Biochemist: The target is a bacterial Tim44-like domain-containing protein, with this sequence: MRRDLDAYRHLLGDQLAREYEQHFAEMRQKGQINKLESIAVRAIEIIAAGSDGREDFVTLLLTANLLDYTVDDKSGELISGSMTTPVKFAEEWTWARSVGTQNWRLEGIKEA

The starting nanobody, numbered sequentially along its chain, is: EVQLVESGGGLVQAGGSLRLSCVASGIIVSNAILAWYRQPPGNERDWVATIINDLPIYADSVKGRFTVSRDNAKNTLYLQMNSLEPEDTATYYCWDIVLQIWGQGTLVTVSS

Predicted complex (target, then binder):
């Protein structure tokens, strides 16, 4: 199952969405597309932070209400979820930078 | 040595606007992960918005009314608040997620 990155483009902007796509280049397509729509972000919370002397990192928990549904890649038919009833959504985003630098890079996304 | 100083709060009528400032020293705002929080009277501190690189993310309750921006030359984070409602009454705080450093806050009172 491949997640449609349009939701992340809306949330992250075009440049960060491209970085995100690099992170998920290894995702396998299985003839279905997972869609996230009508995203209402509720909170962003720190759940981890630290440094190993080479990199600084921060893991954020993003919680939202959104529409989460899966469609058939070719037909567009609804396979699962609801196009009309929002659900609770949570992901952990890990941002990192080299120690002594200022630019944060998205290193990982983990579904919570 | 690291400080965040909020200013720009005050009394405003419903429907009005205010711009809050968070002047930073000891850190560089341009690539920090910074957030605005608010604490309504007698309530817990609520997340308002976070900026990562150039990407602002807003709580649903303020989306479309509030805008986060930065002035890198002044090392300052801003919160532009429009269409203010009495429910926006709170002390507003600037916060650096990585350093876990809070400012002292600036009070916003929205009267009906």
């Amino acid at each position: 199952m491949r997640r449609d990155l349009d939701a992340y483009r809306h949330l992250l902007g075009d440049q960060l969405a491209r970085e995100y796509e690099q992170h998920f280049a290894e995702m396998r397509q299985k003839g279905q597309i997972n869609k996230l729509e009508s995203i209402a972000v509720r909170a962003i919370e720190i759940i981890a932070a630290g440094s190993d002397g080479r990199e600084d990192f921060v893991t954020l928990l993003l919680t939202a209400n959104l529409l989460d549904y899966t469609v058939d890649d070719k037909s567009g038919e609804l396979i699962s979820g609801s196009m009309t009833t929002p659900v609770k959504f949570a992901e952990e985003w890990t941002w990192a930078r080299s120690v002594g630098t200022q630019n944060w890079r998205l290193e990982g996304i983990k579904e919570a | 040595e690291v400080q965040l100083v909020e200013s720009g709060g005050g009394l405003v009528q419903a429907g009005g606007s205010l711009r809050l400032s968070c002047v930073a020293s000891g850190i560089i705002v341009s690539n920090a992960i910074l957030a605005w929080y608010r604490q309504p009277p007698g309530n817990e501190r609520d997340w308002v918005a976070t900026i990562i690189n150039d990407l602002p993310i807003y709580a649903d309750s303020v989306k479309g009314r509030f805008t986060v921006s930065r002035d890198n030359a002044k090392n300052t984070l801003y919160l532009q608040m429009n269409s203010l409602e009495p429910e926006d009454t709170a002390t507003y705080y600037c916060w650096d997620i990585v350093l876990q450093i809070w400012g002292q806050g600036t009070l916003v009172t929205v009267s009906s």

Structural biologist: All structures and outcomes here come from computed predictions of the interface, not from measurements.

Biochemist: What happens on changing the binder's isoleucine 33 to threonine, in CDR1?

Structural biologist: That is predicted to be harmful. Ile33 rests against the target's Trp104, and the candidate has no reliable pose. A smaller, polar side chain probably covers that aromatic ring less well.

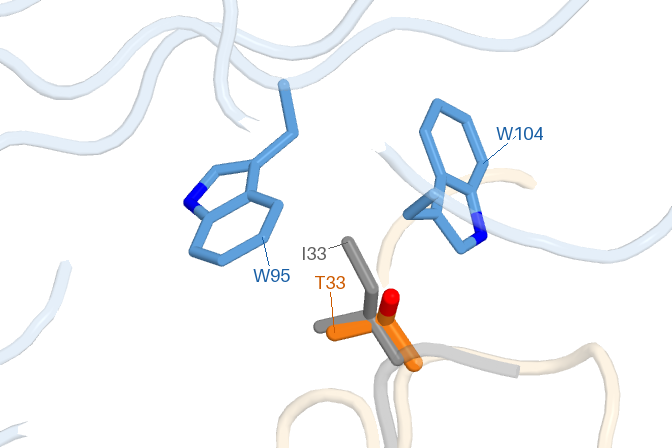
Isoleucine 33 to threonine, overlaid on the earlier pose near target Trp95 and Trp104, with the old side chain gray, the new one orange and target residues blue. Throughout, dashed lines are the polar contacts of just the one model drawn; the description keeps to bonds found in a majority of the models.

Biochemist: And isoleucine 33 to serine, with tryptophan 95 to leucine and isoleucine 97 to arginine in CDR3?

Structural biologist: This underperforms in silico, with no dependable pose. The original residues cover the target's Trp104, Ile46 and Leu60. Polar or charged groups may suit that greasy surface poorly, but the three effects can't be separated.

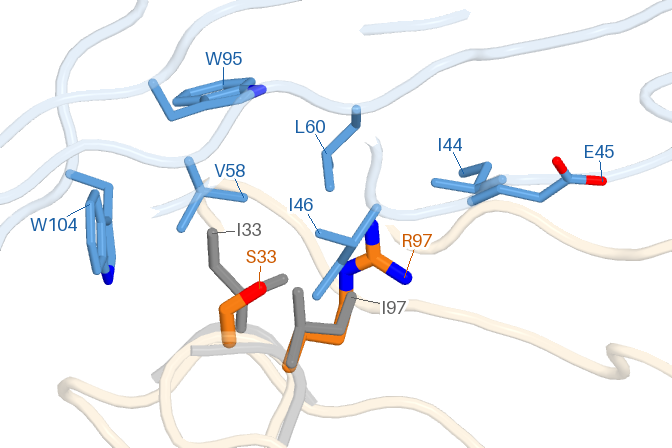
Isoleucine 33 to serine and isoleucine 97 to arginine, overlaid on the earlier pose near target Ile46, Leu60 and Trp104.

Biochemist: What about valine 98 to leucine, in CDR3?

Structural biologist: Predicted binding is stronger, and this becomes the working design. Val98 touches the target's Val58 and Trp104. Leucine keeps only Trp104, but the binder's Ile52 now reaches that ring too, so the longer side chain may improve the fit around it.

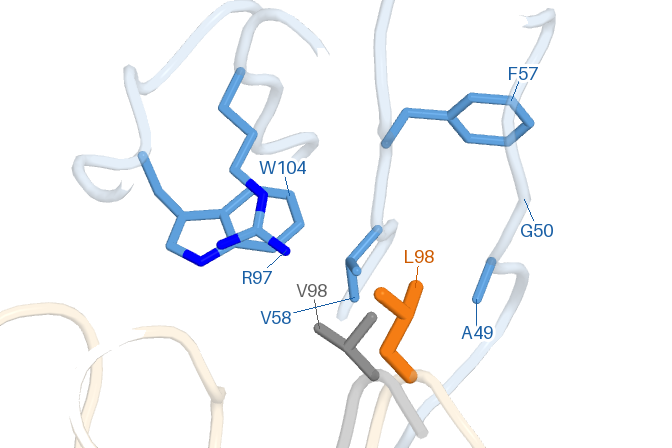
Valine 98 to leucine, near target Val58 and Trp104.

Biochemist: Suppose we change asparagine 31 to arginine, leucine 98 to asparagine and glutamine 100 to histidine.

Structural biologist: The modelled interaction gets much weaker, and no pose is trustworthy. In the working design, Asn31 hydrogen-bonds to the target's Arg97 and Gln102, Leu98 lies against Trp104, and Gln100 only grazes Ile46. Either placing arginine near Arg97 or making position 98 polar could be responsible.

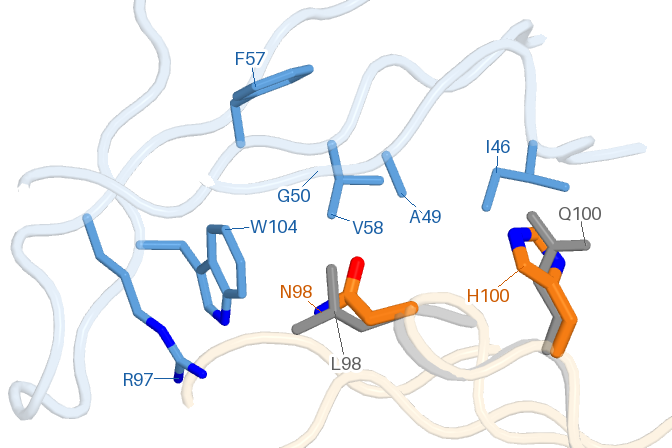
Leucine 98 to asparagine and glutamine 100 to histidine, overlaid on the earlier pose near target Ile46 and Trp104.

Biochemist: How about asparagine 31 to leucine, isoleucine 33 to glutamine and, in CDR2, alanine 59 to threonine?

Structural biologist: The combination is predicted to be very damaging, and the pose is uncertain. Leucine can't make Asn31's side-chain hydrogen bond to the target's Gln102, and glutamine brings polarity beside Trp104. Ala59 hardly meets the target's Val41, so I suspect the CDR1 pair.

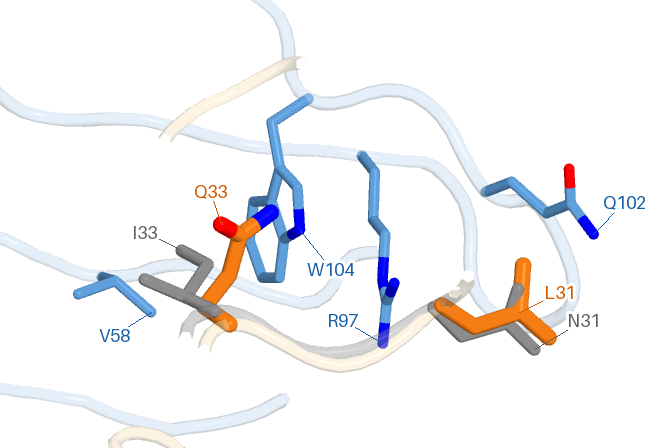
Asparagine 31 to leucine and isoleucine 33 to glutamine, overlaid on the earlier pose near target Gln102 and Trp104.

Biochemist: What does isoleucine 97 to alanine do?

Structural biologist: It outperforms the working design by a wide margin in silico and takes its place. Position 97 trades the target's Ile46 and Leu60 for Val58. Meanwhile the binder's Ile33 gains the target's Trp95, and Leu98 gains Gly50 and Asp56. Removing bulk apparently lets the neighbors settle against the target's strands.

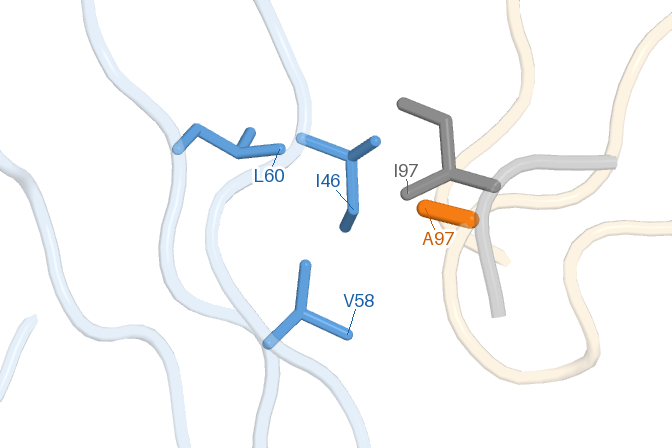
Isoleucine 97 to alanine, near target Ile46, Val58 and Leu60.

Biochemist: In CDR2, what about leucine 55 to alanine, proline 56 to isoleucine and alanine 59 to tyrosine?

Structural biologist: The set is predicted to be helpful, and all three are carried forward. Position 55 shifts from Leu11 to Leu12 on a target helix, and Tyr59 lies against the target's Arg42, where alanine only brushed Val41. Position 56 has no lasting contact either way. No single replacement can take the credit.

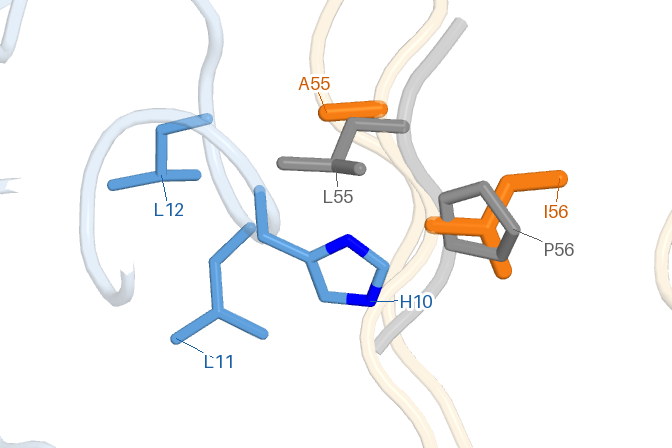
Leucine 55 to alanine and proline 56 to isoleucine, near target His10, Leu11 and Leu12.

Biochemist: And alanine 32 to glycine, in CDR1?

Structural biologist: It is predicted to be harmless, but isn't kept. Both residues only skim the target's Trp104, so the methyl group seems dispensable.

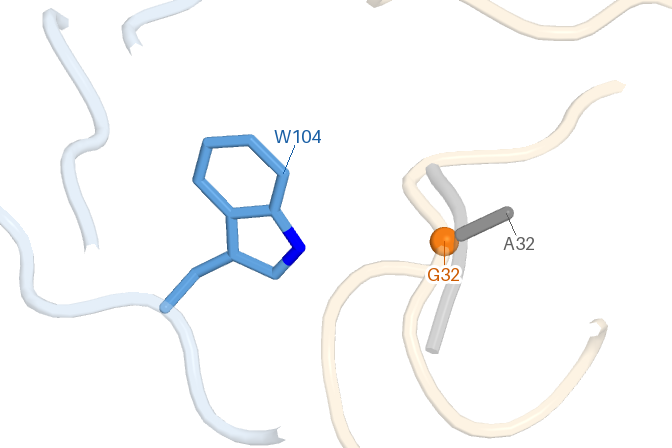
Alanine 32 to glycine, near target Trp104.

Biochemist: Take asparagine 31 to tyrosine, asparagine 53 to aspartate and leucine 98 to methionine together.

Structural biologist: Predicted binding is far weaker, without a credible pose. In the working design, Asn31 makes backbone hydrogen bonds with the target's Arg97 and Trp104, Asn53 bonds to Trp104's backbone, and Leu98 fits among Gly50, Asp56, Val58 and Trp104. All three meet the same target residue, and any could be at fault.

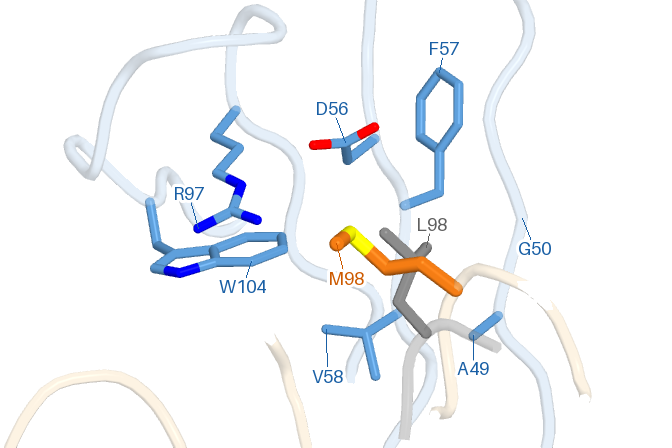
Leucine 98 to methionine, near target Gly50, Asp56, Val58 and Trp104.

Biochemist: What about tyrosine 58 to leucine, in CDR2?

Structural biologist: It is predicted to be tolerated, and the working design stands. Either side chain has only a glancing contact with the target's Val41, so little seems to depend on the ring.

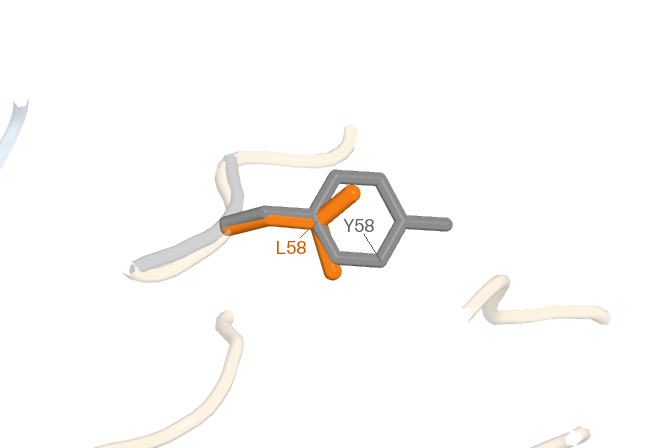
Tyrosine 58 to leucine, with no target residue close enough to draw.

Biochemist: How does valine 29 to aspartate, in CDR1, fare?

Structural biologist: The modelled interaction is about as strong, so it isn't adopted. Valine has no steady contact, whereas aspartate forms a salt bridge with the target's Arg97. However, Asn31 swaps its bond to Arg97 for one to Gln102's backbone, Asn53 loses its packing against Asn103, and Leu98 loses Trp104. The gains and losses plausibly cancel.

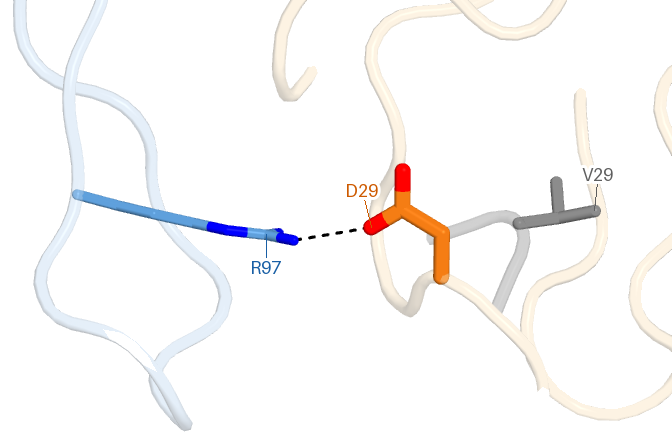
Valine 29 to aspartate near target Arg97, with the old binder overlaid on the new pose.

Biochemist: And asparagine 31 to aspartate, tyrosine 59 to alanine and leucine 98 to valine?

Structural biologist: This candidate underperforms badly in silico, and its placement is unclear. It puts a charge beside the target's Gln102, removes the ring lying on Arg42 and shortens the side chain next to Trp104. Two of these reverse earlier replacements, but I can't apportion the loss.

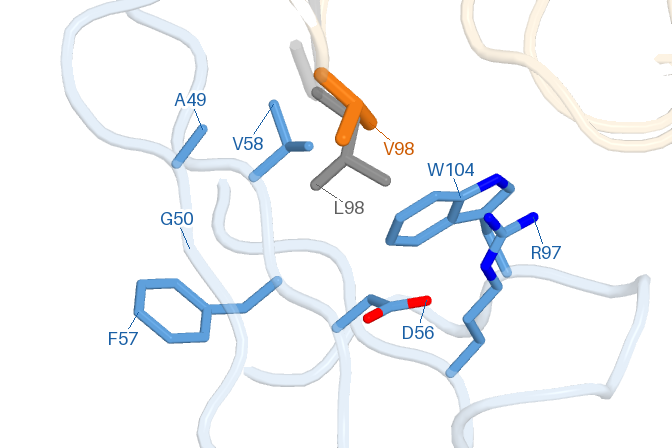
Leucine 98 to valine, near target Gly50, Asp56, Val58 and Trp104.

Biochemist: What about leucine 99 to asparagine, in CDR3?

Structural biologist: Predicted binding is essentially unchanged, and we keep leucine. Neither residue touches the target consistently, which probably explains the tolerance.

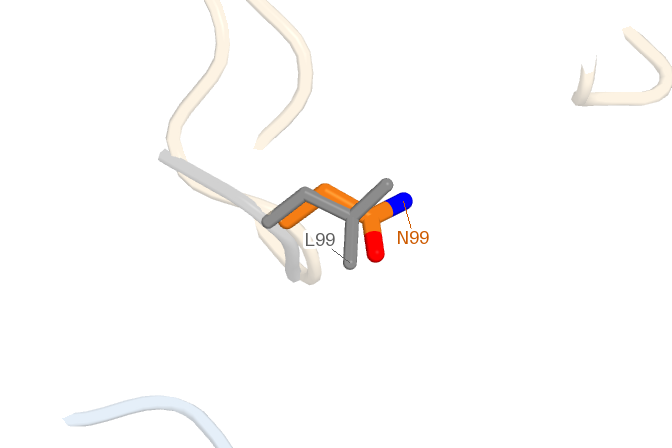
Leucine 99 to asparagine, with no target residue close enough to draw.

Biochemist: Consider asparagine 31 to histidine, asparagine 53 to proline and tyrosine 59 to phenylalanine.

Structural biologist: Together they are predicted to be very harmful, and no convincing pose emerges. Phenylalanine could still lie against the target's Arg42, so the asparagines are likelier suspects. Histidine is bulkier beside Gln102, while proline can't donate a hydrogen bond to Trp104's backbone.

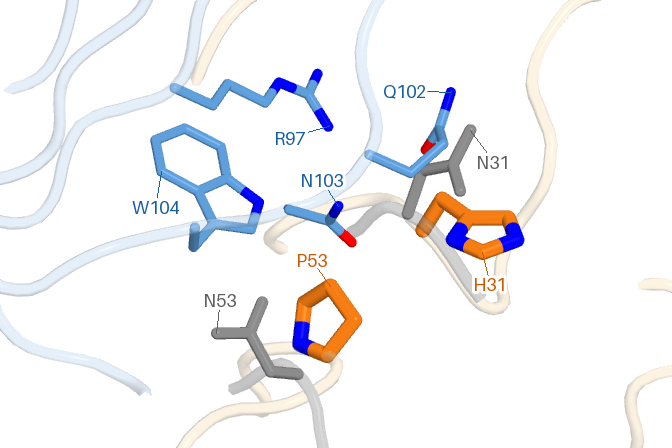
Asparagine 31 to histidine and asparagine 53 to proline, near target Arg97, Gln102, Asn103 and Trp104.

Biochemist: What does tyrosine 59 to asparagine do?

Structural biologist: It performs about equally in silico, so tyrosine stays. Packing against the target's Arg42 gives way to a hydrogen bond with that residue's backbone, apparently an even exchange.

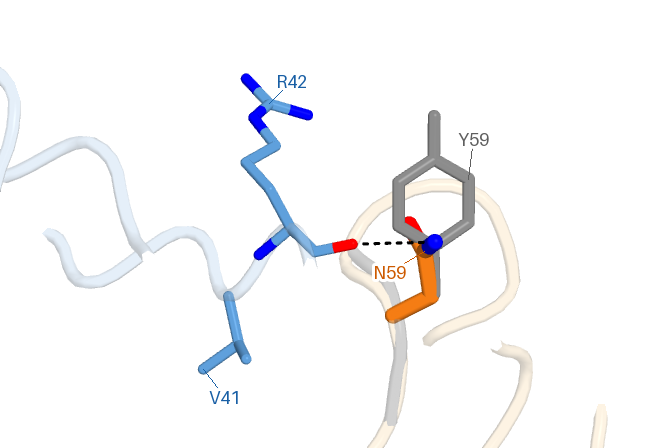
Tyrosine 59 to asparagine, near target Val41 and Arg42.

Biochemist: And isoleucine 57 to aspartate, in CDR2?

Structural biologist: The modelled interaction gets far weaker. Ile57 nestles among the target's Val41, Ile44 and Trp93, while aspartate retains only Ile44. A charge in that nonpolar patch probably gives up water without finding a partner.

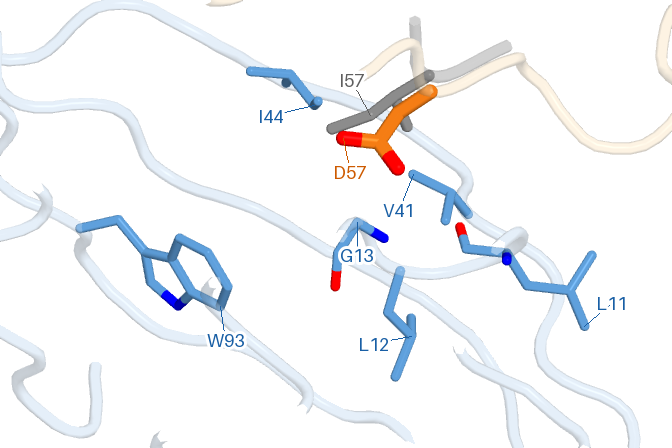
Isoleucine 57 to aspartate, near target Val41, Ile44 and Trp93.

Biochemist: How about isoleucine 52 to methionine, also in CDR2?

Structural biologist: That is predicted to be damaging. Ile52 touches the target's Trp95, and methionine reaches Leu60 and Trp93 as well, so the contacts don't explain the loss. Perhaps the stiffer, branched side chain fits better.

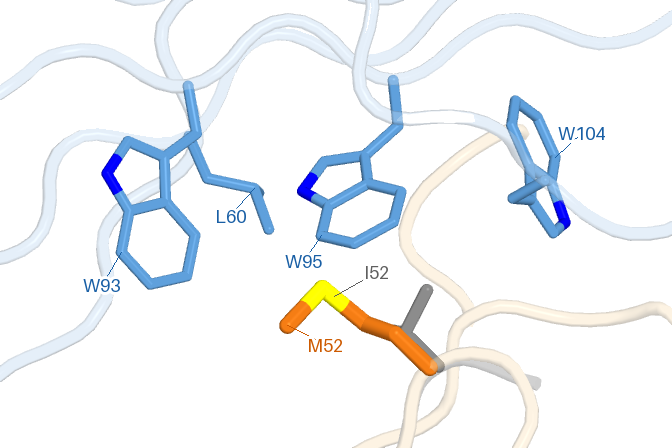
Isoleucine 52 to methionine, near target Leu60, Trp93 and Trp95.

Biochemist: What about asparagine 53 to aspartate by itself?

Structural biologist: Predicted binding is much weaker, with no reliable pose. Asn53 sits against the target's Asn103 and Trp104 and hydrogen-bonds to the latter's backbone. Aspartate has nearly the same shape, but is charged and lacks the amide donor, which probably matters here. This replacement could by itself account for the earlier triple candidate that contained it.

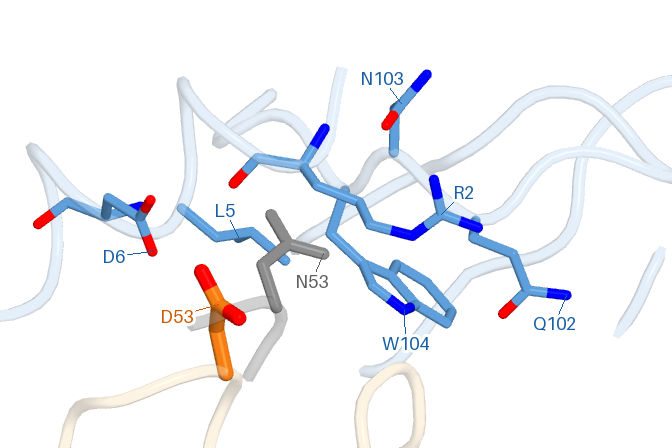
Asparagine 53 to aspartate, near target Gln102, Asn103 and Trp104.

Biochemist: And tyrosine 59 to tryptophan?

Structural biologist: It is predicted to be tolerated, with no gain, and isn't kept. The larger ring lies against the target's Arg42 as tyrosine does, so extra size seems to add nothing.

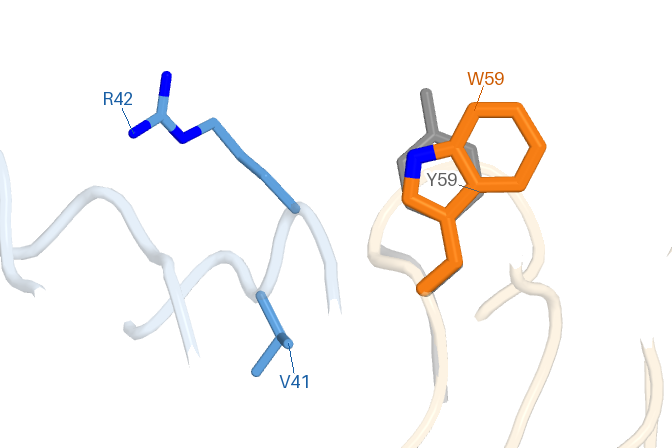
Tyrosine 59 to tryptophan, near target Val41 and Arg42.

Biochemist: Which design is best overall?

Structural biologist: The one carrying Ala55, Ile56, Tyr59, Ala97 and Leu98. Its predicted binding is far stronger than the starting design's, though the modelled interface is only moderately confident. Its sequence is: EVQLVESGGGLVQAGGSLRLSCVASGIIVSNAILAWYRQPPGNERDWVATIINDAIIYYDSVKGRFTVSRDNAKNTLYLQMNSLEPEDTATYYCWDALLQIWGQGTLVTVSS

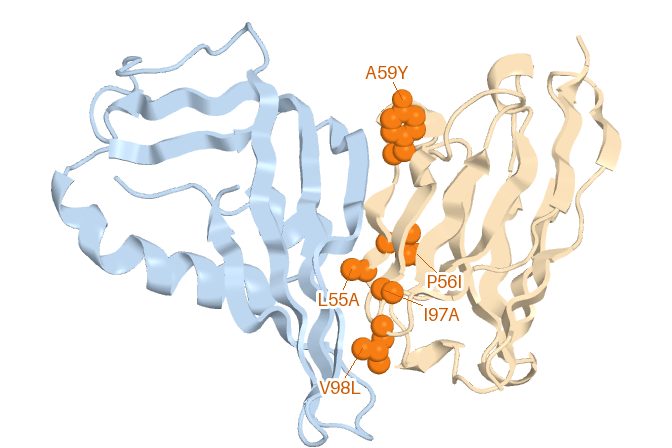
The final complex, with the target pale blue, the binder pale orange and side chains that differ from the start as orange spheres.

Biochemist: So what does this target want from a binder?

Structural biologist: The predictions favor well-fitted nonpolar side chains on its strands: isoleucine at binder position 33 against the target's Val58, Trp95 and Trp104, at 52 against Trp95, and at 57 against Val41, Ile44 and Trp93. In CDR3, they favor a small alanine at 97 and leucine at 98, beside the target's Val58.

They also favor a neutral asparagine at 53, bonded to the target's Trp104 backbone. Asn31 looks worth keeping, though it is never replaced alone. The binder's Tyr37, Trp47 and Asp60 hold the target's strand from Ala40 to Ile44, and its Trp95 covers Ile46, but none is tested singly. Position 59 accepts tyrosine, tryptophan or asparagine, and 29, 32, 58 and 99 each tolerate the replacement tried.

The predictions argue against negative charge at 53 or 57, polarity at 33, methionine at 52 and bulk at 97. An extra contact or salt bridge doesn't necessarily make a better design.